Engineer: The surface this nanobody covers is an N-terminal strand and part of a neighbouring helix on the phosphocarrier protein HPr, from a Bacillota bacterium.

The target sequence is: MRMKEFTMRITNETGLHARPAARVVILATKFKSQIYALKDGEKADLKSLLALLSLGICQNDQITIRAEGKDENRAVKLITMLLNELNQQ

The starting binder is: EVQLVESGGGLVQPGGSLRLSCTTSTSLSRFISMGWYRQAPGKQRELVASISSGGTTKYADSMKGRFTISRDNARNTVFLEMNNLTTEDTAVYYCNAIERITPILYWHVWGQGTQVTVSS

How do they meet?

Analyst: Mostly through CDR3. Numbering each chain sequentially, the binder's Ile104, Tyr106 and His108 form backbone hydrogen bonds with the target's Arg9, Thr7 and Glu5, like paired strands. The binder's Leu105 and Trp107 reach the helix, and its framework Trp110 meets the target's Met3 and Glu5. Every structure and binding outcome here is a prediction, with no measurement behind it.

Engineer: Call the best design so far the parent. Its Leu105 rests against the target's Phe6, Met8 and Thr80, while Tyr106 pairs with Thr7. How does Leu105→His with Tyr106→Ser fare?

Analyst: It is predicted to fare far worse, with no reliable placement on the target. Histidine may be too polar for that largely hydrophobic patch, though losing the tyrosine ring could also matter.

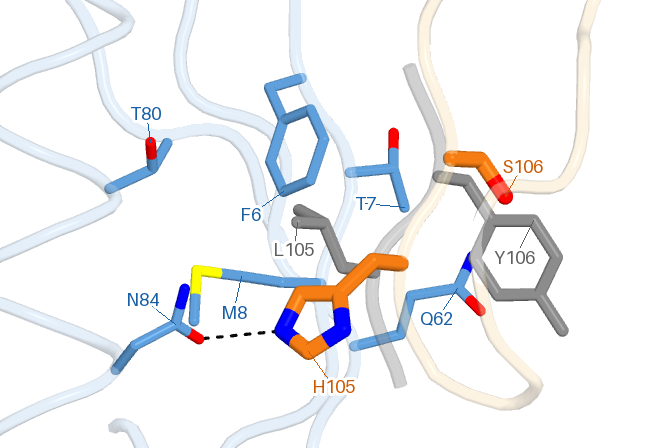
Leu105→His and Tyr106→Ser near the target's Phe6, Thr7, Met8 and Thr80, with old side chains gray, new ones orange and target residues blue. The close-ups each come from a single predicted structure, whose polar contacts are dashed; the text follows the consensus of the predictions, so the two can differ.

Engineer: The binder's Ile104 touches the target's Arg9 and Thr11. What's the verdict on Ile104→Glu with Tyr106→Asn?

Analyst: Unfavorable: much weaker predicted binding, and no dependable bound structure. Glutamate might seem a natural partner for Arg9, but nearby opposite charge is evidently not enough in this combination.

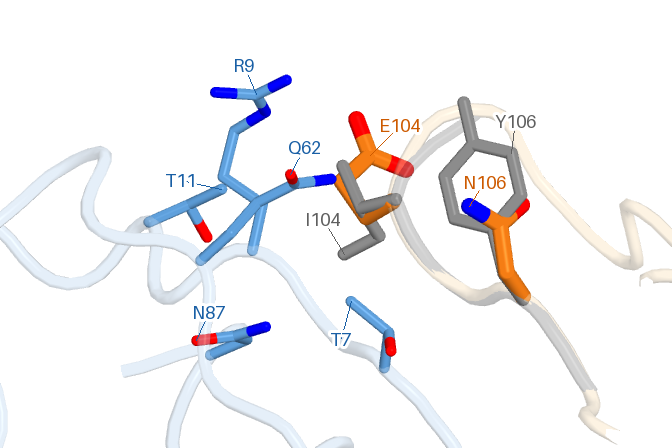
Ile104→Glu and Tyr106→Asn beside the target's Thr7, Arg9 and Thr11.

Engineer: The binder's Trp107 lies against the target's Phe6 and Val76. If we introduce Tyr106→Gln and Trp107→Phe, what happens?

Analyst: Predicted binding drops sharply, and the docking becomes uncertain. Both side chains shrink, so reduced surface coverage is a plausible cause, but their effects can't be separated.

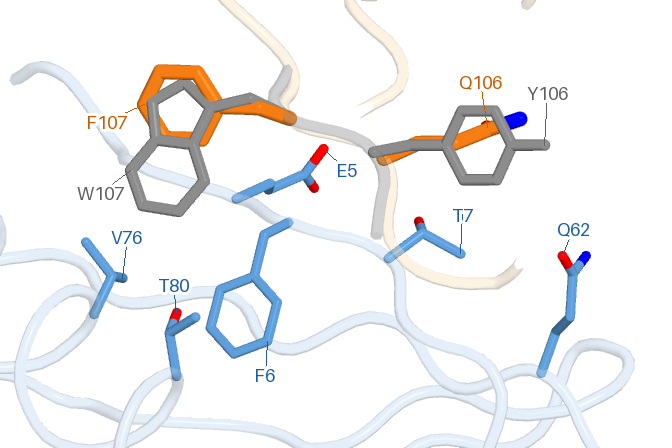
Trp107→Phe and Tyr106→Gln laid onto the parent's pose, with the target's Phe6, Thr7 and Val76.

Engineer: The binder's His108 hydrogen-bonds to the target's Glu5 and Thr7 and touches Phe6. What's the outcome of Leu105→Ile with His108→Tyr?

Analyst: A large predicted reduction, with no trustworthy complex. Tyrosine probably can't reproduce histidine's hydrogen-bond geometry, and isoleucine branches closer to the backbone than leucine, which may alter its fit.

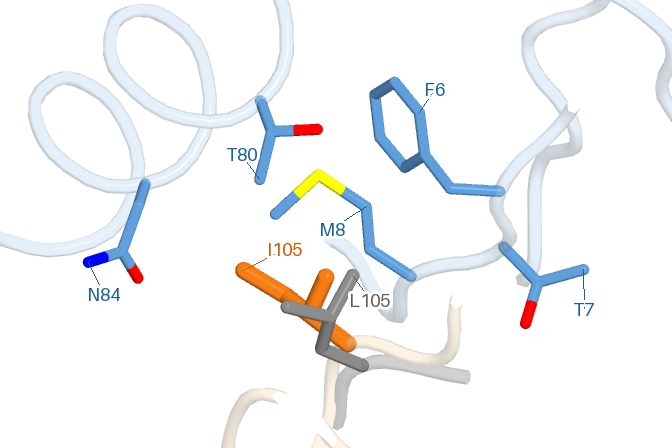
Leu105→Ile beside the target's Phe6, Met8 and Thr80.

Engineer: Back to the residues facing the target's Arg9 and Thr7. Does Ile104→Asn with Tyr106→Phe enhance binding?

Analyst: Yes, it is predicted to, and this variant becomes the parent. Both backbone bonds remain. Asn104 gives up Thr11 but adds a hydrogen bond to Arg9, while Phe106 now lies against Thr7. An amide suits arginine's hydrogen-bond donors, and a ring can cover threonine's methyl group, so either mutation may contribute.

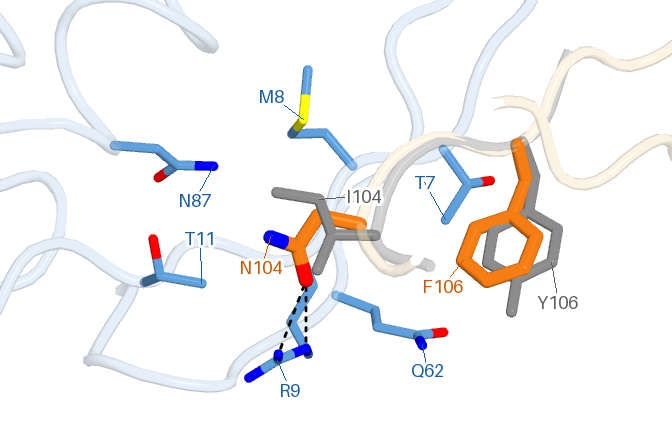
Ile104→Asn and Tyr106→Phe with the target's Thr7, Arg9 and Thr11.

Engineer: The parent's Phe106 now covers the target's Thr7, and His108 still bonds to Glu5 and Thr7. How does Phe106→Tyr with His108→Tyr compare?

Analyst: It fares far worse in the prediction, with no settled binding position. Tyr106 is compatible with docking in the starting design, so suspicion falls on Tyr108, which both this and an earlier poor variant carry.

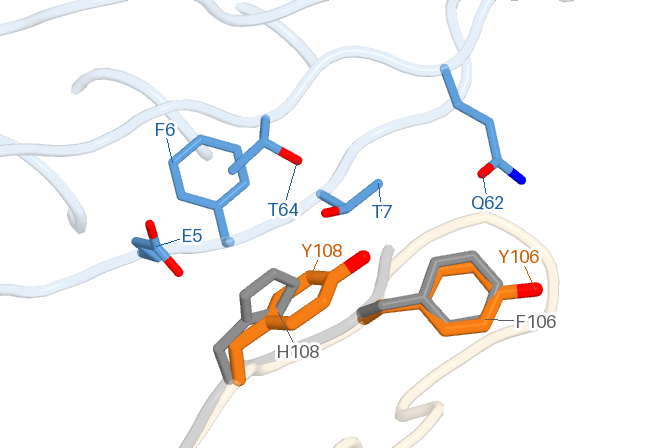
His108→Tyr and Phe106→Tyr laid onto the parent's pose, near the target's Glu5, Phe6 and Thr7.

Engineer: The binder's Leu105 still sits among the target's Phe6, Met8 and Thr80. What's the verdict on Leu105→Phe with Phe106→Tyr?

Analyst: Unfavorable: weaker predicted binding. Phe105 reaches the same residues as leucine. Tyr106 keeps the backbone bond but no longer lies against Thr7, and the binder's Arg45 loses touch with the target's Met1. Poorer coverage of Thr7 may be part of the cost.

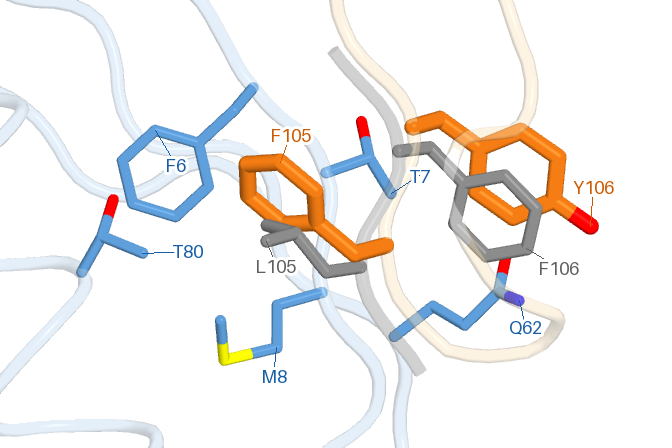
Leu105→Phe and Phe106→Tyr with the target's Phe6, Thr7, Met8 and Thr80.

Engineer: Starting from those same parent contacts, what happens if we introduce Leu105→Phe with Phe106→Trp?

Analyst: Predicted binding increases, making this the new parent. Phe105 keeps leucine's partners, while Trp106 retains the backbone bond and spreads over the target's Thr7, Arg9 and Gln62. The binder's Trp107 gains Lys4, and Trp110 loses a contact with Met1. Only position 106 differs from the previous variant, so tryptophan accounts for the gap between them, probably because its broad ring spans more of the sheet.

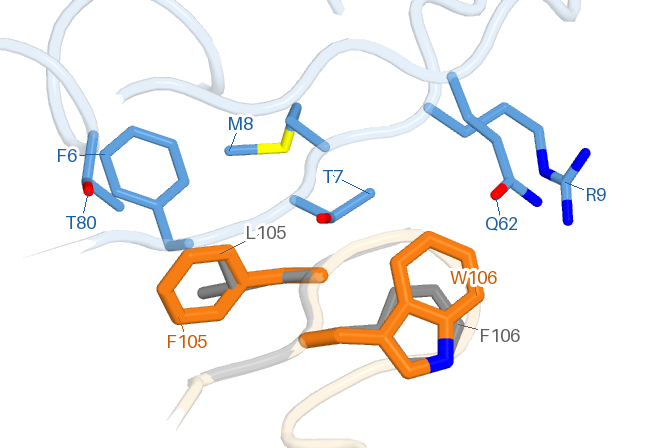
Leu105→Phe and Phe106→Trp with the target's Phe6, Thr7, Met8, Arg9, Gln62 and Thr80.

Engineer: Now Asn104 bonds to the target's Arg9, and Phe105 occupies the patch around Met8. What's the outcome of Asn104→Phe with Phe105→Met?

Analyst: A steep reduction is predicted, and the complex is too uncertain to read contacts from. Phenylalanine can't supply asparagine's side-chain hydrogen bond, and flexible methionine may fill the patch less firmly.

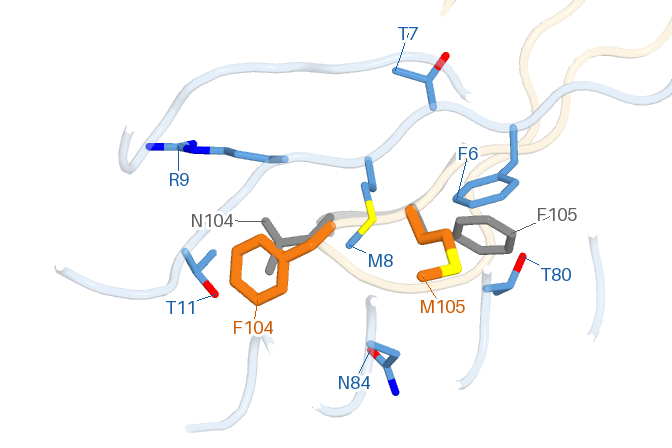
Phe105→Met and Asn104→Phe near the target's Phe6, Met8, Arg9 and Thr80.

Engineer: The binder's Pro103 only grazes the target's Arg9. Does Pro103→Val with Asn104→Tyr enhance binding?

Analyst: No, it greatly reduces predicted binding. Val103 is just as peripheral. Tyr104 keeps the backbone pairing and touches Arg9 and Thr11, but the extra hydrogen bond to Arg9 disappears. The binder's Trp106 gains Met8 and Trp107 loses Lys4. The missing bond may matter, though the contacts don't fully explain so large a drop.

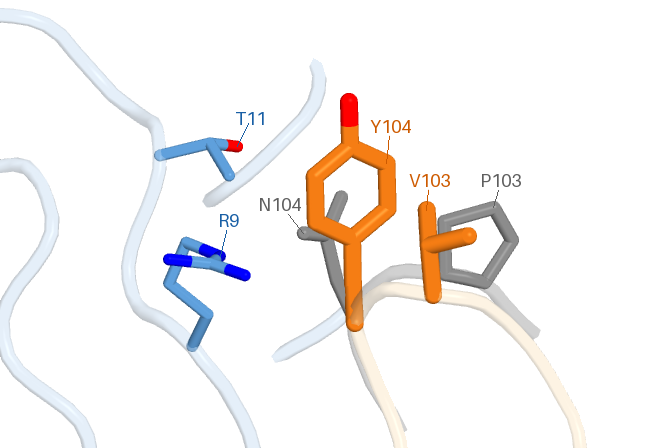
Asn104→Tyr and Pro103→Val beside the target's Arg9 and Thr11.

Engineer: Take the same pair facing the target's Arg9 and Met8. How does Asn104→Ser with Phe105→Asn fare?

Analyst: Far worse, by prediction, with no credible docking. Serine may be too short to bond as asparagine does, and Asn105 offers a polar amide to a largely nonpolar surface.

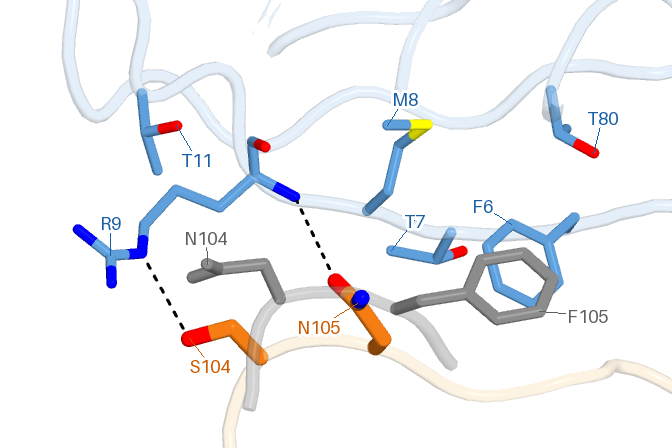
Phe105→Asn and Asn104→Ser near the target's Phe6, Met8, Arg9 and Thr80.

Engineer: The parent's Trp106 covers the target's Thr7, Arg9 and Gln62. What's the verdict on Phe105→Leu with Trp106→Thr?

Analyst: Unfavorable: much weaker computed binding. Leu105 keeps phenylalanine's partners, but Thr106 retains only the backbone bond. The binder's Trp107 loses Lys4 and His108 loses Phe6, while Trp110 and Gln112 pick up the target's Met1. Backbone pairing apparently can't make up for the missing ring.

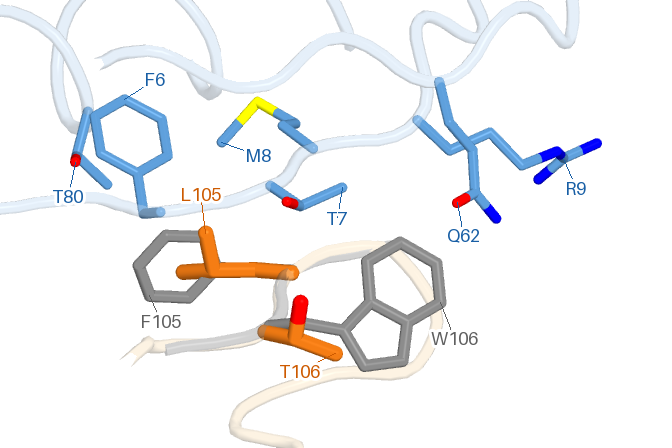
Phe105→Leu and Trp106→Thr with the target's Phe6, Thr7, Met8, Arg9 and Gln62.

Engineer: Suppose we introduce Asn104→Asp at the Arg9 contact and Phe105→Gln at the hydrophobic patch. What happens?

Analyst: Predicted binding falls a long way, and no reliable arrangement emerges. Aspartate could in principle pair with the target's Arg9, but any benefit may be swamped by polar glutamine facing Phe6 and Met8.

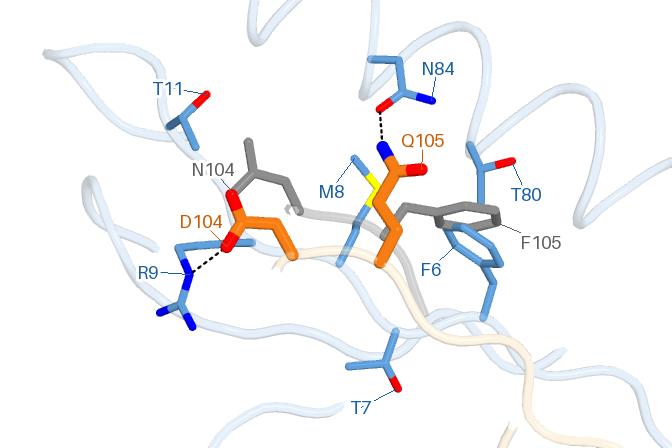
Asn104→Asp and Phe105→Gln near the target's Phe6, Met8, Arg9 and Thr80.

Engineer: What's the outcome of Phe105→Leu with His108→Thr, replacing the residue that bonds to the target's Glu5 and Thr7?

Analyst: A large predicted reduction, with the binder's position left in doubt. Leu105 docks in earlier designs, so Thr108 is the likelier cause, perhaps being too short to bridge those residues.

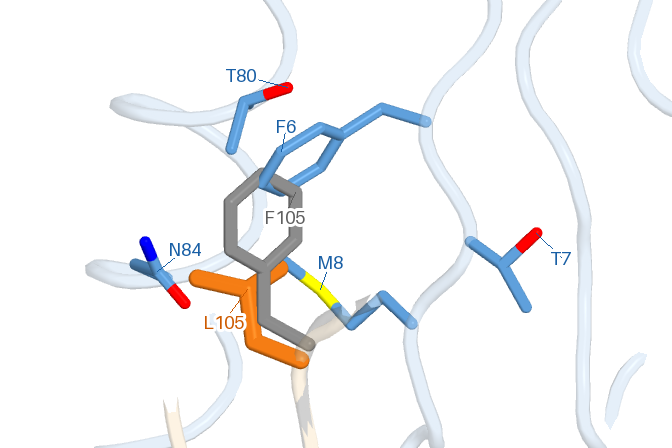
Phe105→Leu beside the target's Phe6, Met8 and Thr80.

Engineer: Does Phe105→Tyr with Trp106→Ile, changing the contacts around the target's Met8 and Thr7, enhance binding?

Analyst: No, predicted binding is much weaker, without a convincing complex. Tyrosine may push a hydroxyl into the nonpolar patch, and isoleucine, though hydrophobic, lacks tryptophan's broad, flat face.

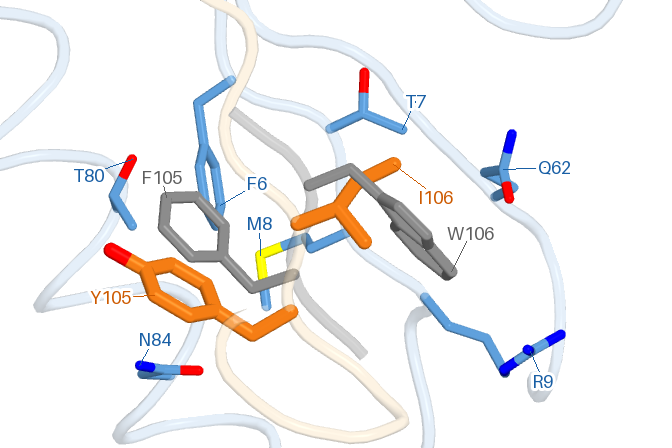
Phe105→Tyr and Trp106→Ile near the target's Phe6, Thr7, Met8, Arg9 and Gln62.

Engineer: How does Pro103→Val, at the fringe by the target's Arg9, fare with Phe105→Leu in the patch?

Analyst: About equally, in the prediction, so the parent stays. Val103 still only brushes Arg9, Leu105 meets Phe6, Met8 and Thr80, and the binder's Trp107 loses Lys4. Unless the effects cancel, both mutations are tolerated. That points to their companion mutations in the earlier losses since Trp106 arrived.

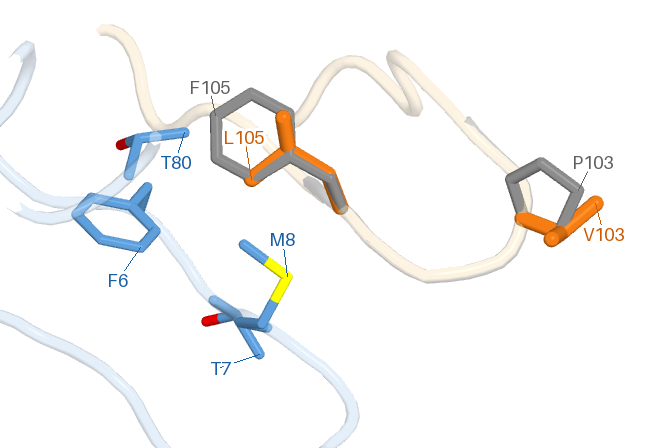
Phe105→Leu and Pro103→Val, with the target's Phe6, Thr7, Met8 and Thr80.

Engineer: Asn104 and Trp106 both touch the target's Arg9. What's the verdict on Asn104→Glu with Trp106→Gln?

Analyst: Unfavorable: far weaker predicted binding, and no dependable placement. Glutamate again fails to compensate for a polar replacement at 106, though the pairing leaves its own effect unknown.

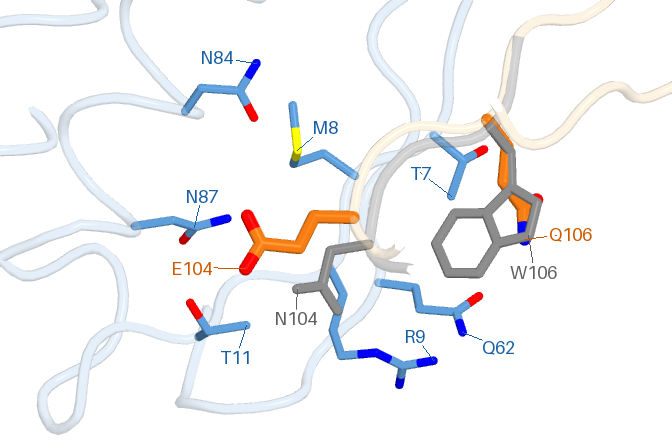
Asn104→Glu and Trp106→Gln laid onto the parent's pose, near the target's Thr7, Arg9 and Gln62.

Engineer: Which design comes out best overall?

Analyst: The one carrying Ile104→Asn, Leu105→Phe and Tyr106→Trp. It is predicted to bind far better than the start, with a confidently modelled interface.

Its sequence is: EVQLVESGGGLVQPGGSLRLSCTTSTSLSRFISMGWYRQAPGKQRELVASISSGGTTKYADSMKGRFTISRDNARNTVFLEMNNLTTEDTAVYYCNAIERITPNFWWHVWGQGTQVTVSS

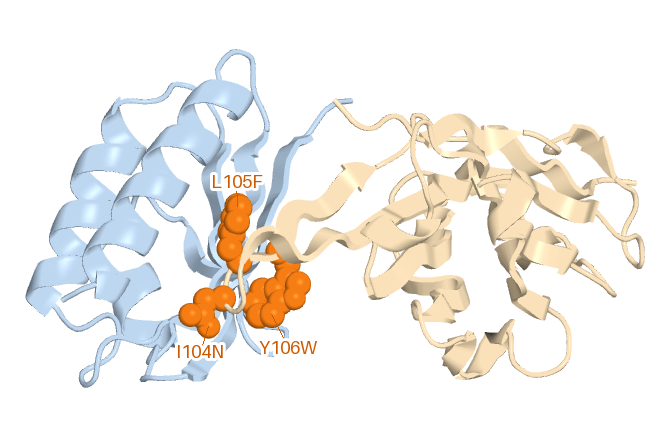
The whole final complex, with the target pale blue, the binder pale orange and the side chains that differ from the start as orange spheres.

Engineer: So what does this target want from a binder?

Analyst: The predictions favor a CDR3 that pairs its backbone with the target's Glu5, Thr7 and Arg9. On the binder, they favor asparagine at 104 to hydrogen-bond with Arg9, phenylalanine or leucine at 105 against Phe6, Met8 and Thr80, and tryptophan at 106 across Thr7, Arg9 and Gln62. They also support keeping His108 for Glu5 and Thr7, and, on thinner evidence, Trp107 against Lys4, Phe6 and Val76. Position 103 seems to accept proline or valine. The binder's Trp110 contact and the like charge of its Arg100 near the target's Arg9 remain untested.

The combinations to avoid have polar residues at 105, nonaromatic residues at 106, replacements for His108, or acidic or aromatic residues at 104. Because every variant changes a pair of positions, these single-position preferences remain inferences.